# Designing a minibinder against a thermonuclease family protein

The target was a thermonuclease family protein from Hyphomicrobiales.

Target sequence: MPICNHGRRINCVVDGDTIWVDGEKIRLDSINAPEVQGRCDRERVLAARATERLSGLLSADAFEIARKGKDRYDRTLARVTISGRDVGTTLIGEGLAHAWHGQKRSWCSGP

Starting binder sequence: DDQFLKQFRRRFKQRYQQLKQKAQKAKQRAQQQGSQQAMNRFRQQAQQRLQQLMRQFRQQFDQNPKYQDDDFKNLTDPFTEDFYEFL

Structure prediction before any mutation:
């Protein structure tokens, strides 16, 4: 699945925790990716890497979406899996996302 | 509280509208050149200007510790989504 570019968003990756599938915006459940509009260069570089990695994962194999409901902003929360493996877990293991524990972790103060 | 988010959205909307007006003129110039390279340069430059606007407003938003990343994204996503459709 390509990274989002110009035009209407139908099937594309926005960043490391947000994608569009069949015109539906999906927020990956229980992870926090670096922000494309991050405060420091390190966060912005990691955001680009997370986005490219998620695009690659979703382009290489068929994936399944288990919708968990909507958040307070009416975004679809979902778990996305490839052969039963959560892509969010893959991104965390590669240092491209953090597990969400109710508090944001900084991308600007670590290695 | 709701007044902070309302005023922030209003200010961002005003700056977004100014950016889009300038981008509309740049798009027309690129279309008149009639090449894919001219359109690609226009799109890259327009995206960079949007990213600069987003970074500026992110820094202002982060001065209020009450709000989280998802609050900022919820306020700004309608404008960024509109802009990418326009490109």
């Amino acid at each position: 699945m390509p990274i989002c570019n110009h035009g209407r968003r139908i099937n594309c990756v926005v960043d490391g925790d947000t994608i569009w599938v069949d015109g539906e915006k999906i927020r990956l459940d229980s992870i926090n990716a670096p922000e494309v509009q991050g405060r420091c260069d390190r966060e912005r570089v990691l955001a680009a890497r997370a986005t490219e990695r998620l695009s690659g994962l979703l382009s290489a194999d068929a994936f399944e979406i288990a919708r968990k409901g909507k958040d307070r902003y009416d975004r679809t929360l979902a778990r996305v899996t490839i052969s039963g493996r959560d892509v969010g877990t893959t991104l965390i293991g590669e240092g491209l996302a953090h597990a969400w524990h109710g508090q944001k972790r900084s991308w600007c103060s670590g290695p | 509280d709701d007044q902070f988010l309302k005023q922030f959205r209003r200010r961002f909307k005003q700056r977004y509208q100014q950016l889009k007006q300038k981008a509309q003129k740049a798009k027309q110039r690129a279309q008149q050149q009639g090449s894919q390279q001219a359109m690609n340069r226009f799109r890259q430059q327009a995206q960079q200007r949007l990213q600069q606007l987003m970074r500026q407003f992110r820094q202002q938003f982060d001065q209020n510790p009450k709000y989280q990343d998802d609050d900022f994204k919820n306020l700004t996503d309608p404008f960024t989504e509109d802009f990418y459709e326009f490109l």

Every structure and effect on binding described here was computed rather than measured, and is at best a reasonable estimate.

## Helix 2 and the approach to helix 3

The first candidate carried Q47->R in binder helix 2, where the glutamine had hydrogen-bonded to target N5. In this variant, predicted recognition of the target was better, and it became the reference, the design on which further mutations were built and judged. The arginine kept the hydrogen bond, added one to the backbone of N5 and lay against that residue. Its longer reach probably gave it a fuller hold on this target loop.

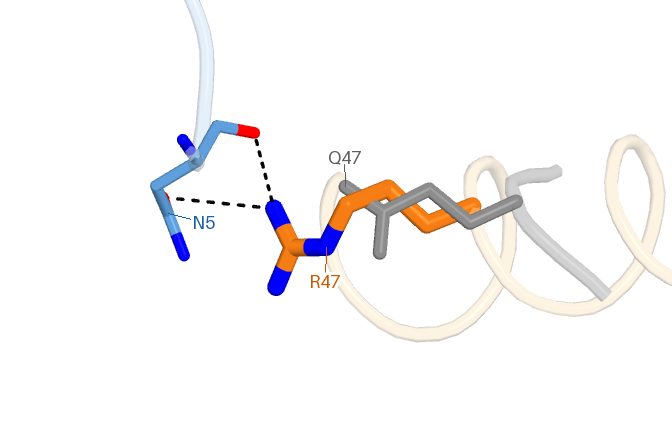
Q47->R beside target N5, with the old side chain in gray, the new one in orange and the target in blue. Throughout, dashed lines are the polar contacts of just the one model drawn; some don't hold up in repeat predictions, and the text doesn't count them.

F8->Q/F72->W replaced phenylalanines in helices 1 and 3, neither of which had a lasting contact with the target. The pair was predicted to strengthen binding and became the reference. Binder Q8 made no stable contact and W72 only grazed target E35 and Q37, while binder D70 gained a salt bridge to target R27. The benefit may have been indirect, and could not be assigned to either mutation.

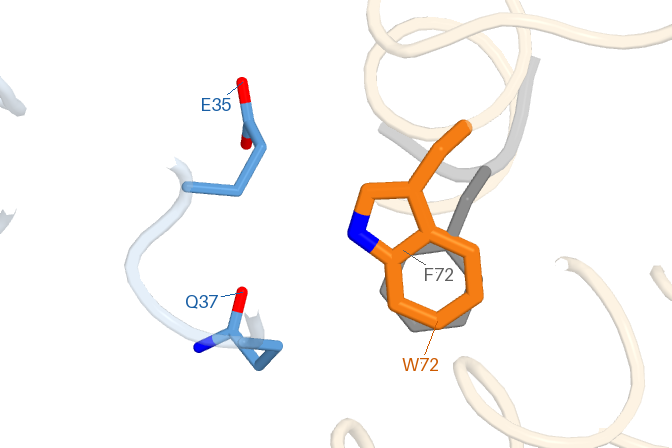
F72->W with target E35 and Q37.

Next came R47->K/Q68->I, changing the arginine at target N5 and a binder loop residue with no regular partner. This candidate was predicted to bind about as strongly as the reference, which stayed in place. The lysine preserved the hydrogen bonds to N5, and the isoleucine merely brushed target R72. Another long, positively charged donor apparently could serve at position 47.

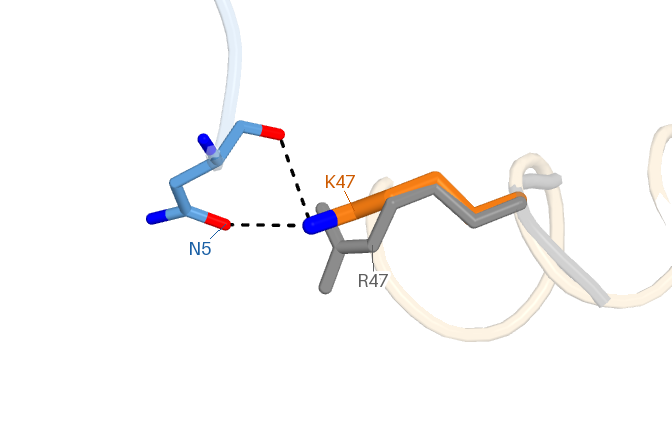
R47->K with target N5.

## The end of helix 3 and its partners along the binder

In D62->W/Y84->Q, the helix 2 aspartate had rested against target R39. The helix 3 tyrosine had covered target C4, N5 and H6, with a main-chain hydrogen bond to G7. Predicted binding went down sharply, and the pair was dropped. The tryptophan still met R39, and the glutamine kept the tyrosine's partners while adding hydrogen bonds to target G7 and R9. Elsewhere, binder R43 lost its hydrogen bond to target H6, and binder D70 its bridge to target R27. Those losses may have contributed, but this candidate alone could not separate the mutations.

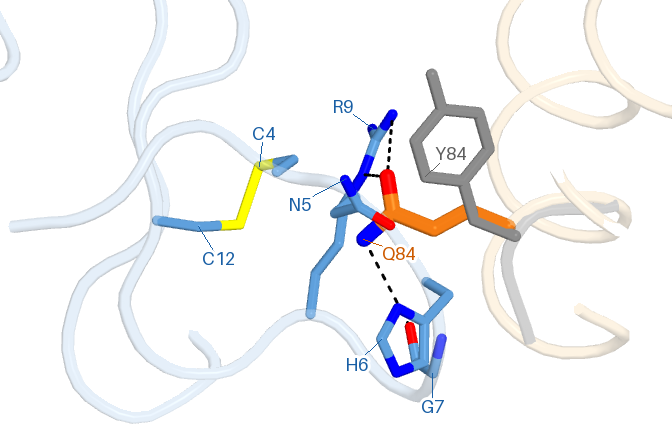
Y84->Q among target C4, N5, H6, G7 and R9.

R47->L/E85->I put hydrophobic side chains in place of the arginine bonded to target N5 and a helix 3 glutamate that skimmed target G7 and R8. In the model, these mutations disfavored binding, and they were not kept. The isoleucine settled against R8, but the leucine found no stable partner. A leucine side chain cannot donate hydrogen bonds, so losing the hold on N5 was a likely cause.

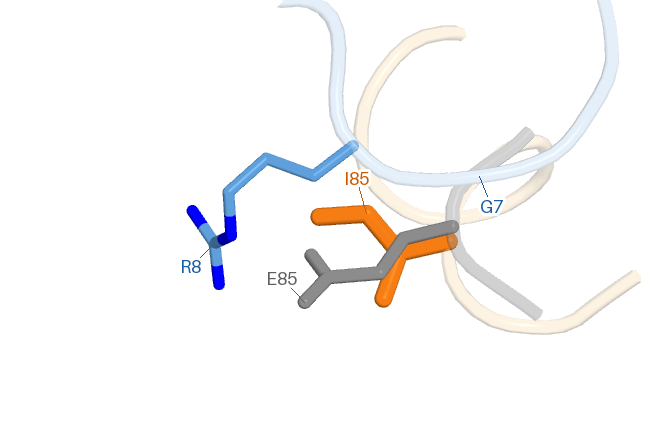
E85->I with target G7 and R8.

D69->S/Y84->T/E85->Q altered both ends of helix 3. Binder D69 had formed a salt bridge with target K104 while lying against the like-charged E35, and binder Y84 and E85 had faced the target loop from C4 to R8. Relative to the reference, the computed interaction was much weaker, so the reference stood. The serine hydrogen-bonded to E35 but gave up the bridge. The threonine kept H6 and G7 and reached target R9, but left C4 and N5. Either shortened side chain could have been costly.

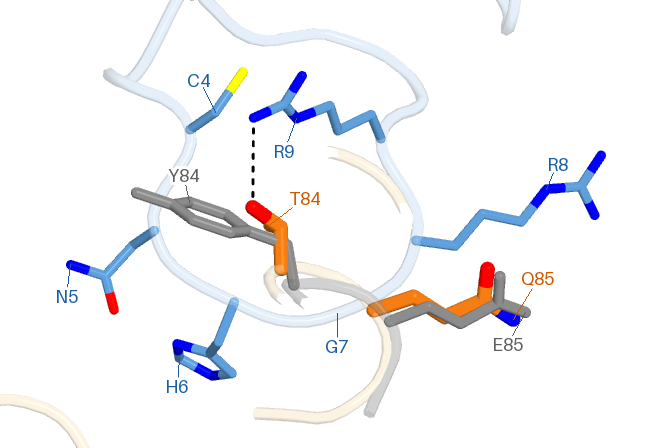
Y84->T/E85->Q along the target loop from C4 to R9.

## Helix 2 near target Q37, and helix 3 near the target's first loop

R55->M/R58->K/E85->Q changed two helix 2 arginines and the glutamate at the edge of target G7 and R8. Binder R55 had pressed against the like-charged target R44, and binder R58 had touched target Q37 near K104. Predicted recognition improved, and this candidate became the reference. The methionine lay against both Q37 and R44, while K58 and Q85 kept their predecessors' contacts. Binder Q51 also gained hydrogen bonds to target Q37 and the backbone of V36. Removing a repulsion plausibly let helix 2 settle in, although no mutation was tested alone.

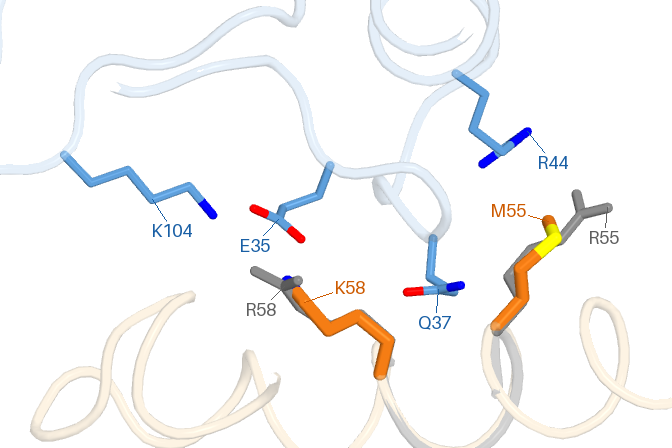
R55->M/R58->K with target E35, Q37, R44 and K104.

M55->F/Y84->W/L87->I replaced the methionine against target Q37 and R44, the tyrosine over target C4 to H6, and the terminal leucine against H6. The combination was predicted to weaken binding greatly and was discarded. The isoleucine retained H6, but the phenylalanine lost Q37, and the tryptophan traded the tyrosine's packing for target R9. The hydrogen bonds of binder Q51 also disappeared. The larger rings may have unsettled both patches.

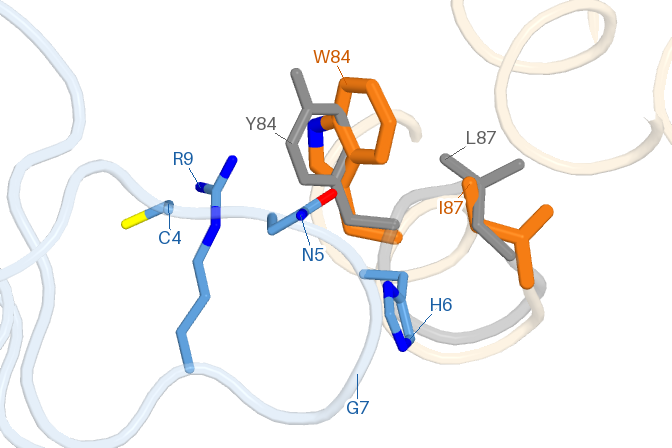
Y84->W/L87->I with target C4, N5, H6, G7 and R9.

Another candidate carried N74->Q/Y84->R/Q85->A, all in helix 3. The asparagine had leaned on target Y73, the tyrosine had covered target C4 to H6, and the glutamine had lightly touched G7 and R8. This binder was expected to bind far more weakly than the reference and was set aside. It could not be placed reliably on the target, so no new contacts were available to explain the result. Repulsion between the new arginine and target R8 and R9 was only a possibility.

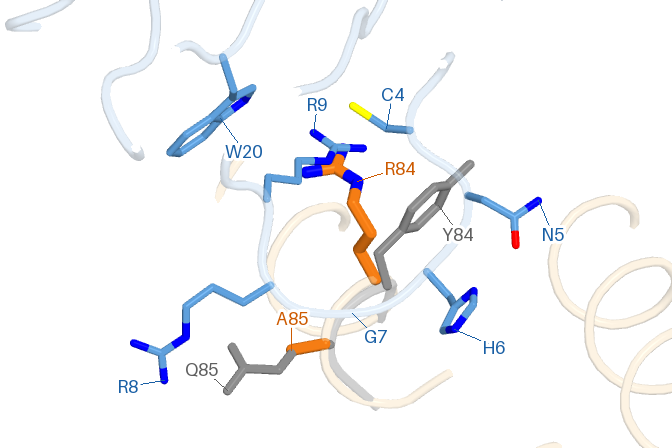
Y84->R/Q85->A laid onto the reference's pose, with target C4 to R9 and W20.

Y84->Q was then made alone, removing the ring that lay over target C4, N5 and H6. Predicted binding stayed about level, and the reference kept its tyrosine. The glutamine again preserved that packing and the main-chain bond to target G7, adding hydrogen bonds to G7 and R9. An aromatic ring therefore seemed dispensable. This also pointed to D62->W as the likelier liability in the earlier pair, though the reference had since changed.

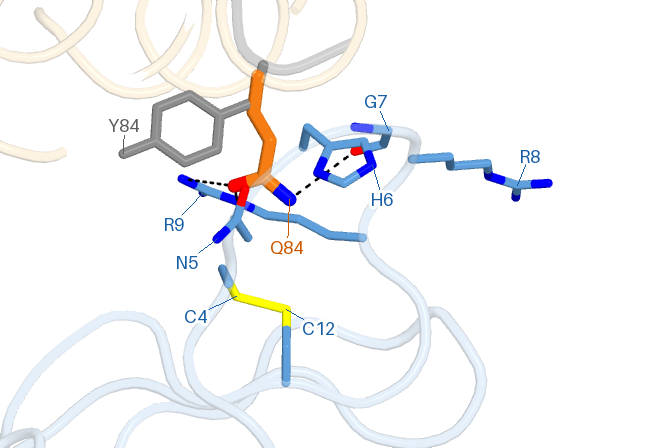
Y84->Q with target C4 to R9 and C12.

## Along helix 3 and across to helix 2

D62->E/K73->Q changed a helix 2 aspartate, by now without a steady partner, and a helix 3 lysine. That lysine had formed salt bridges with target D15, D17 and E35 and a hydrogen bond with T18. The mutations were predicted to disfavor binding and were not adopted. The glutamate just reached target R39, while the glutamine hydrogen-bonded to target E35 and R75. A neutral amide was probably a poor substitute for a positive charge amid clustered acids.

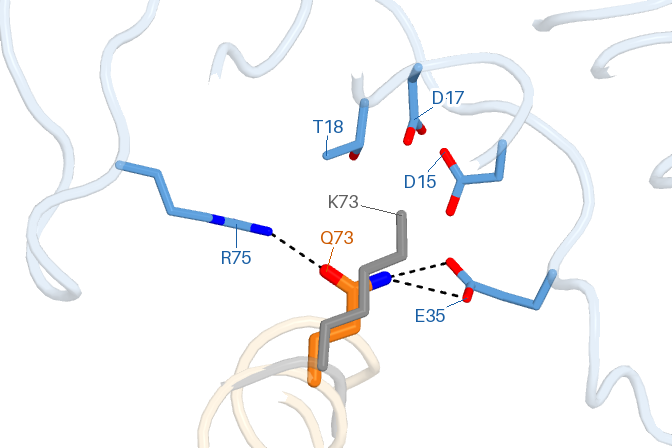
K73->Q with target D15, D17, T18, E35 and R75.

Y84->W, on its own, enlarged the ring that covered target C4, N5 and H6. It made the modelled interaction much weaker than that of the reference, and the tyrosine stayed. The tryptophan kept C4, N5 and the bond to G7 and reached target R9, but lost H6. Farther away, binder Q51 no longer lay against target Q37. Since glutamine had also reached R9 without a predicted penalty, the bulk or shape of the indole was the likelier problem.

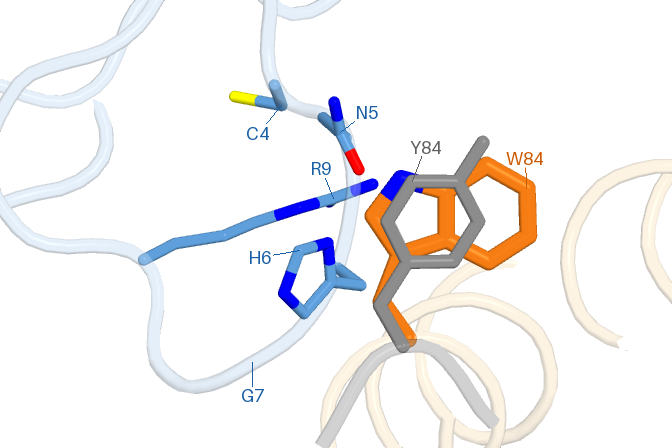
Y84->W with target C4, N5, H6, G7 and R9.

In M54->H/N74->M, the helix 2 methionine had rested on target Q37 and the helix 3 asparagine on target Y73. Predicted recognition was poorer, and the reference was retained. Both new side chains kept the same partners, although binder W72 lost a hydrogen bond that it made to Q37 in the reference. The contacts offered little further explanation.

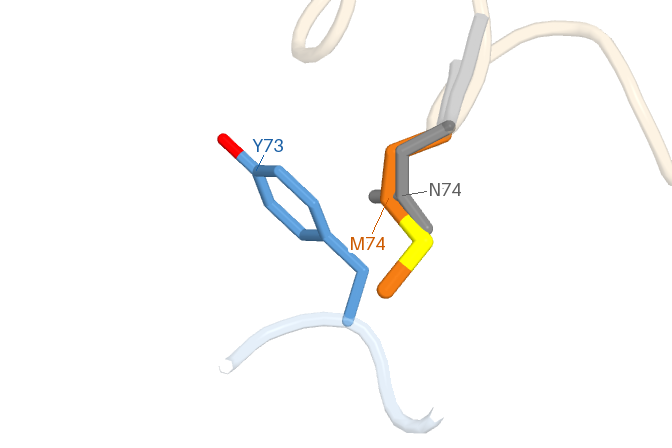
N74->M against target Y73.

Q51->N/D71->W/N74->I involved both helices. Binder Q51 had hydrogen-bonded to target Q37 and the V36 backbone. Binder D71 had made a salt bridge to target R72 and a hydrogen bond to target Y73, which binder N74 also touched. These mutations were predicted to weaken binding severely and were rejected. The shorter asparagine still bonded to Q37 but missed V36, while the tryptophan and isoleucine simply lay against Y73. Hydrophobic contact apparently did not repay the lost polar bonds.

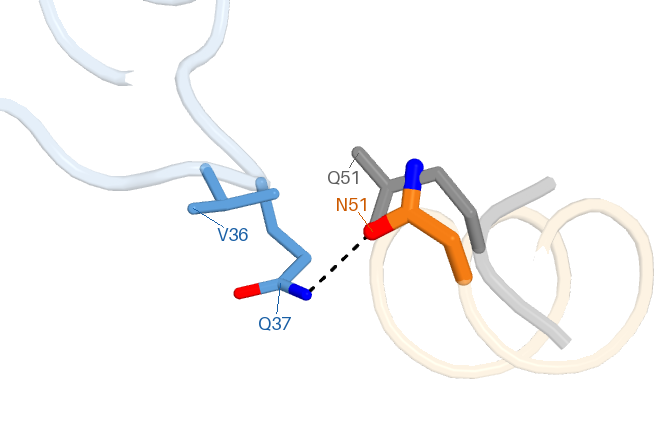
Q51->N with target V36 and Q37.

R47->Y/D69->Q/K73->N replaced the binder's charged partners for target N5, for target K104 and for the target's acidic cluster, respectively. This candidate was computed to bind much more weakly than the reference and went no further. The tyrosine had no lasting contact, the glutamine touched target E35 without bridging to K104, and the asparagine only grazed target R75. Losses at several sites probably added up.

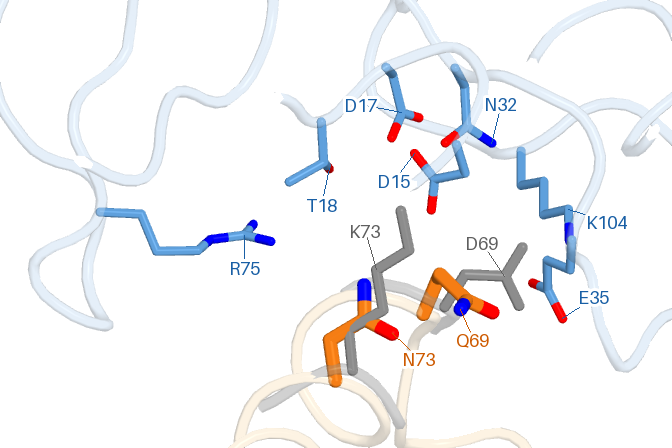
D69->Q/K73->N with target D15, D17, T18, E35, R75 and K104.

R47->Q/N74->Y returned the residue bonded to target N5 to its starting identity and replaced the asparagine against target Y73. Predicted binding went down, and the pair was not kept. The new tyrosine still met Y73, but the glutamine scarcely reached N5, and binder Y84 slipped off target C4 and H6. This agreed with the first candidate's evidence for arginine, although a cost from N74->Y could not be excluded.

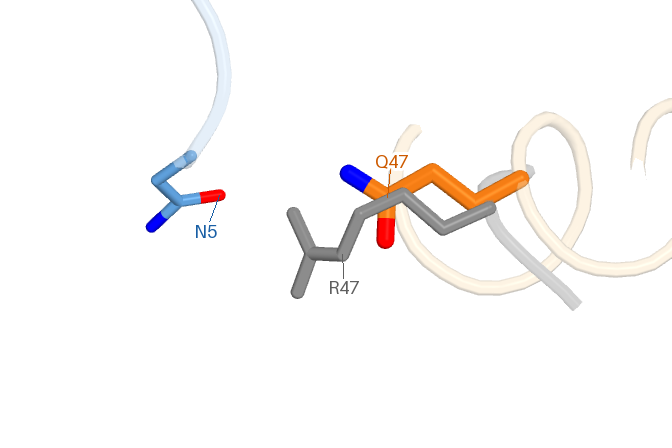
R47->Q with target N5.

## The whole interface

The best design was the reference established by R55->M/R58->K/E85->Q, which also carried Q47->R and F8->Q/F72->W. It was predicted to bind far better than the starting binder, and its interface was modelled with confidence.

Final binder sequence: DDQFLKQQRRRFKQRYQQLKQKAQKAKQRAQQQGSQQAMNRFRQQARQRLQQLMMQFKQQFDQNPKYQDDDWKNLTDPFTEDFYQFL

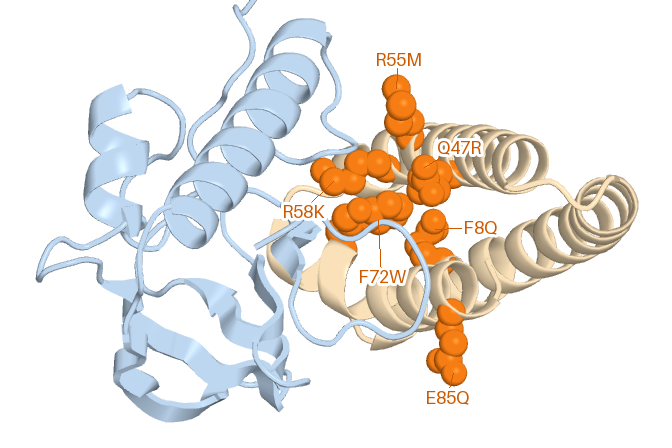
The whole final complex, with the target in pale blue, the binder in pale orange and the side chains that differ from the start as orange spheres.

On binder helix 2, the predictions favored a long, positive hydrogen-bond donor at position 47, arginine or apparently lysine, to hold target N5. Around target Q37 they favored glutamine at 51, long enough to reach the V36 backbone, and methionines at 54 and 55, the latter giving target R44 an uncharged neighbor.

On helix 3, the favored designs matched the target's charges. Lysine at 73 faced target D15, D17 and E35, while aspartates at 69 and 71 met target K104 and R72. The binder's unmutated acids completed the pattern, with D70 at target R27 and R75, and D77 and E81 at target K25. Position 84 suited tyrosine or glutamine, each able to cover target C4, N5 and H6 together.

The clearest thing the predictions disfavored was tryptophan at 84. With less certainty, because the mutations came in groups, they also argued against tryptophan at 62, leucine or tyrosine at 47, a shorter side chain at 51, threonine or arginine at 84, replacing the asparagine at 74, and removing the charges at 69, 71 and 73.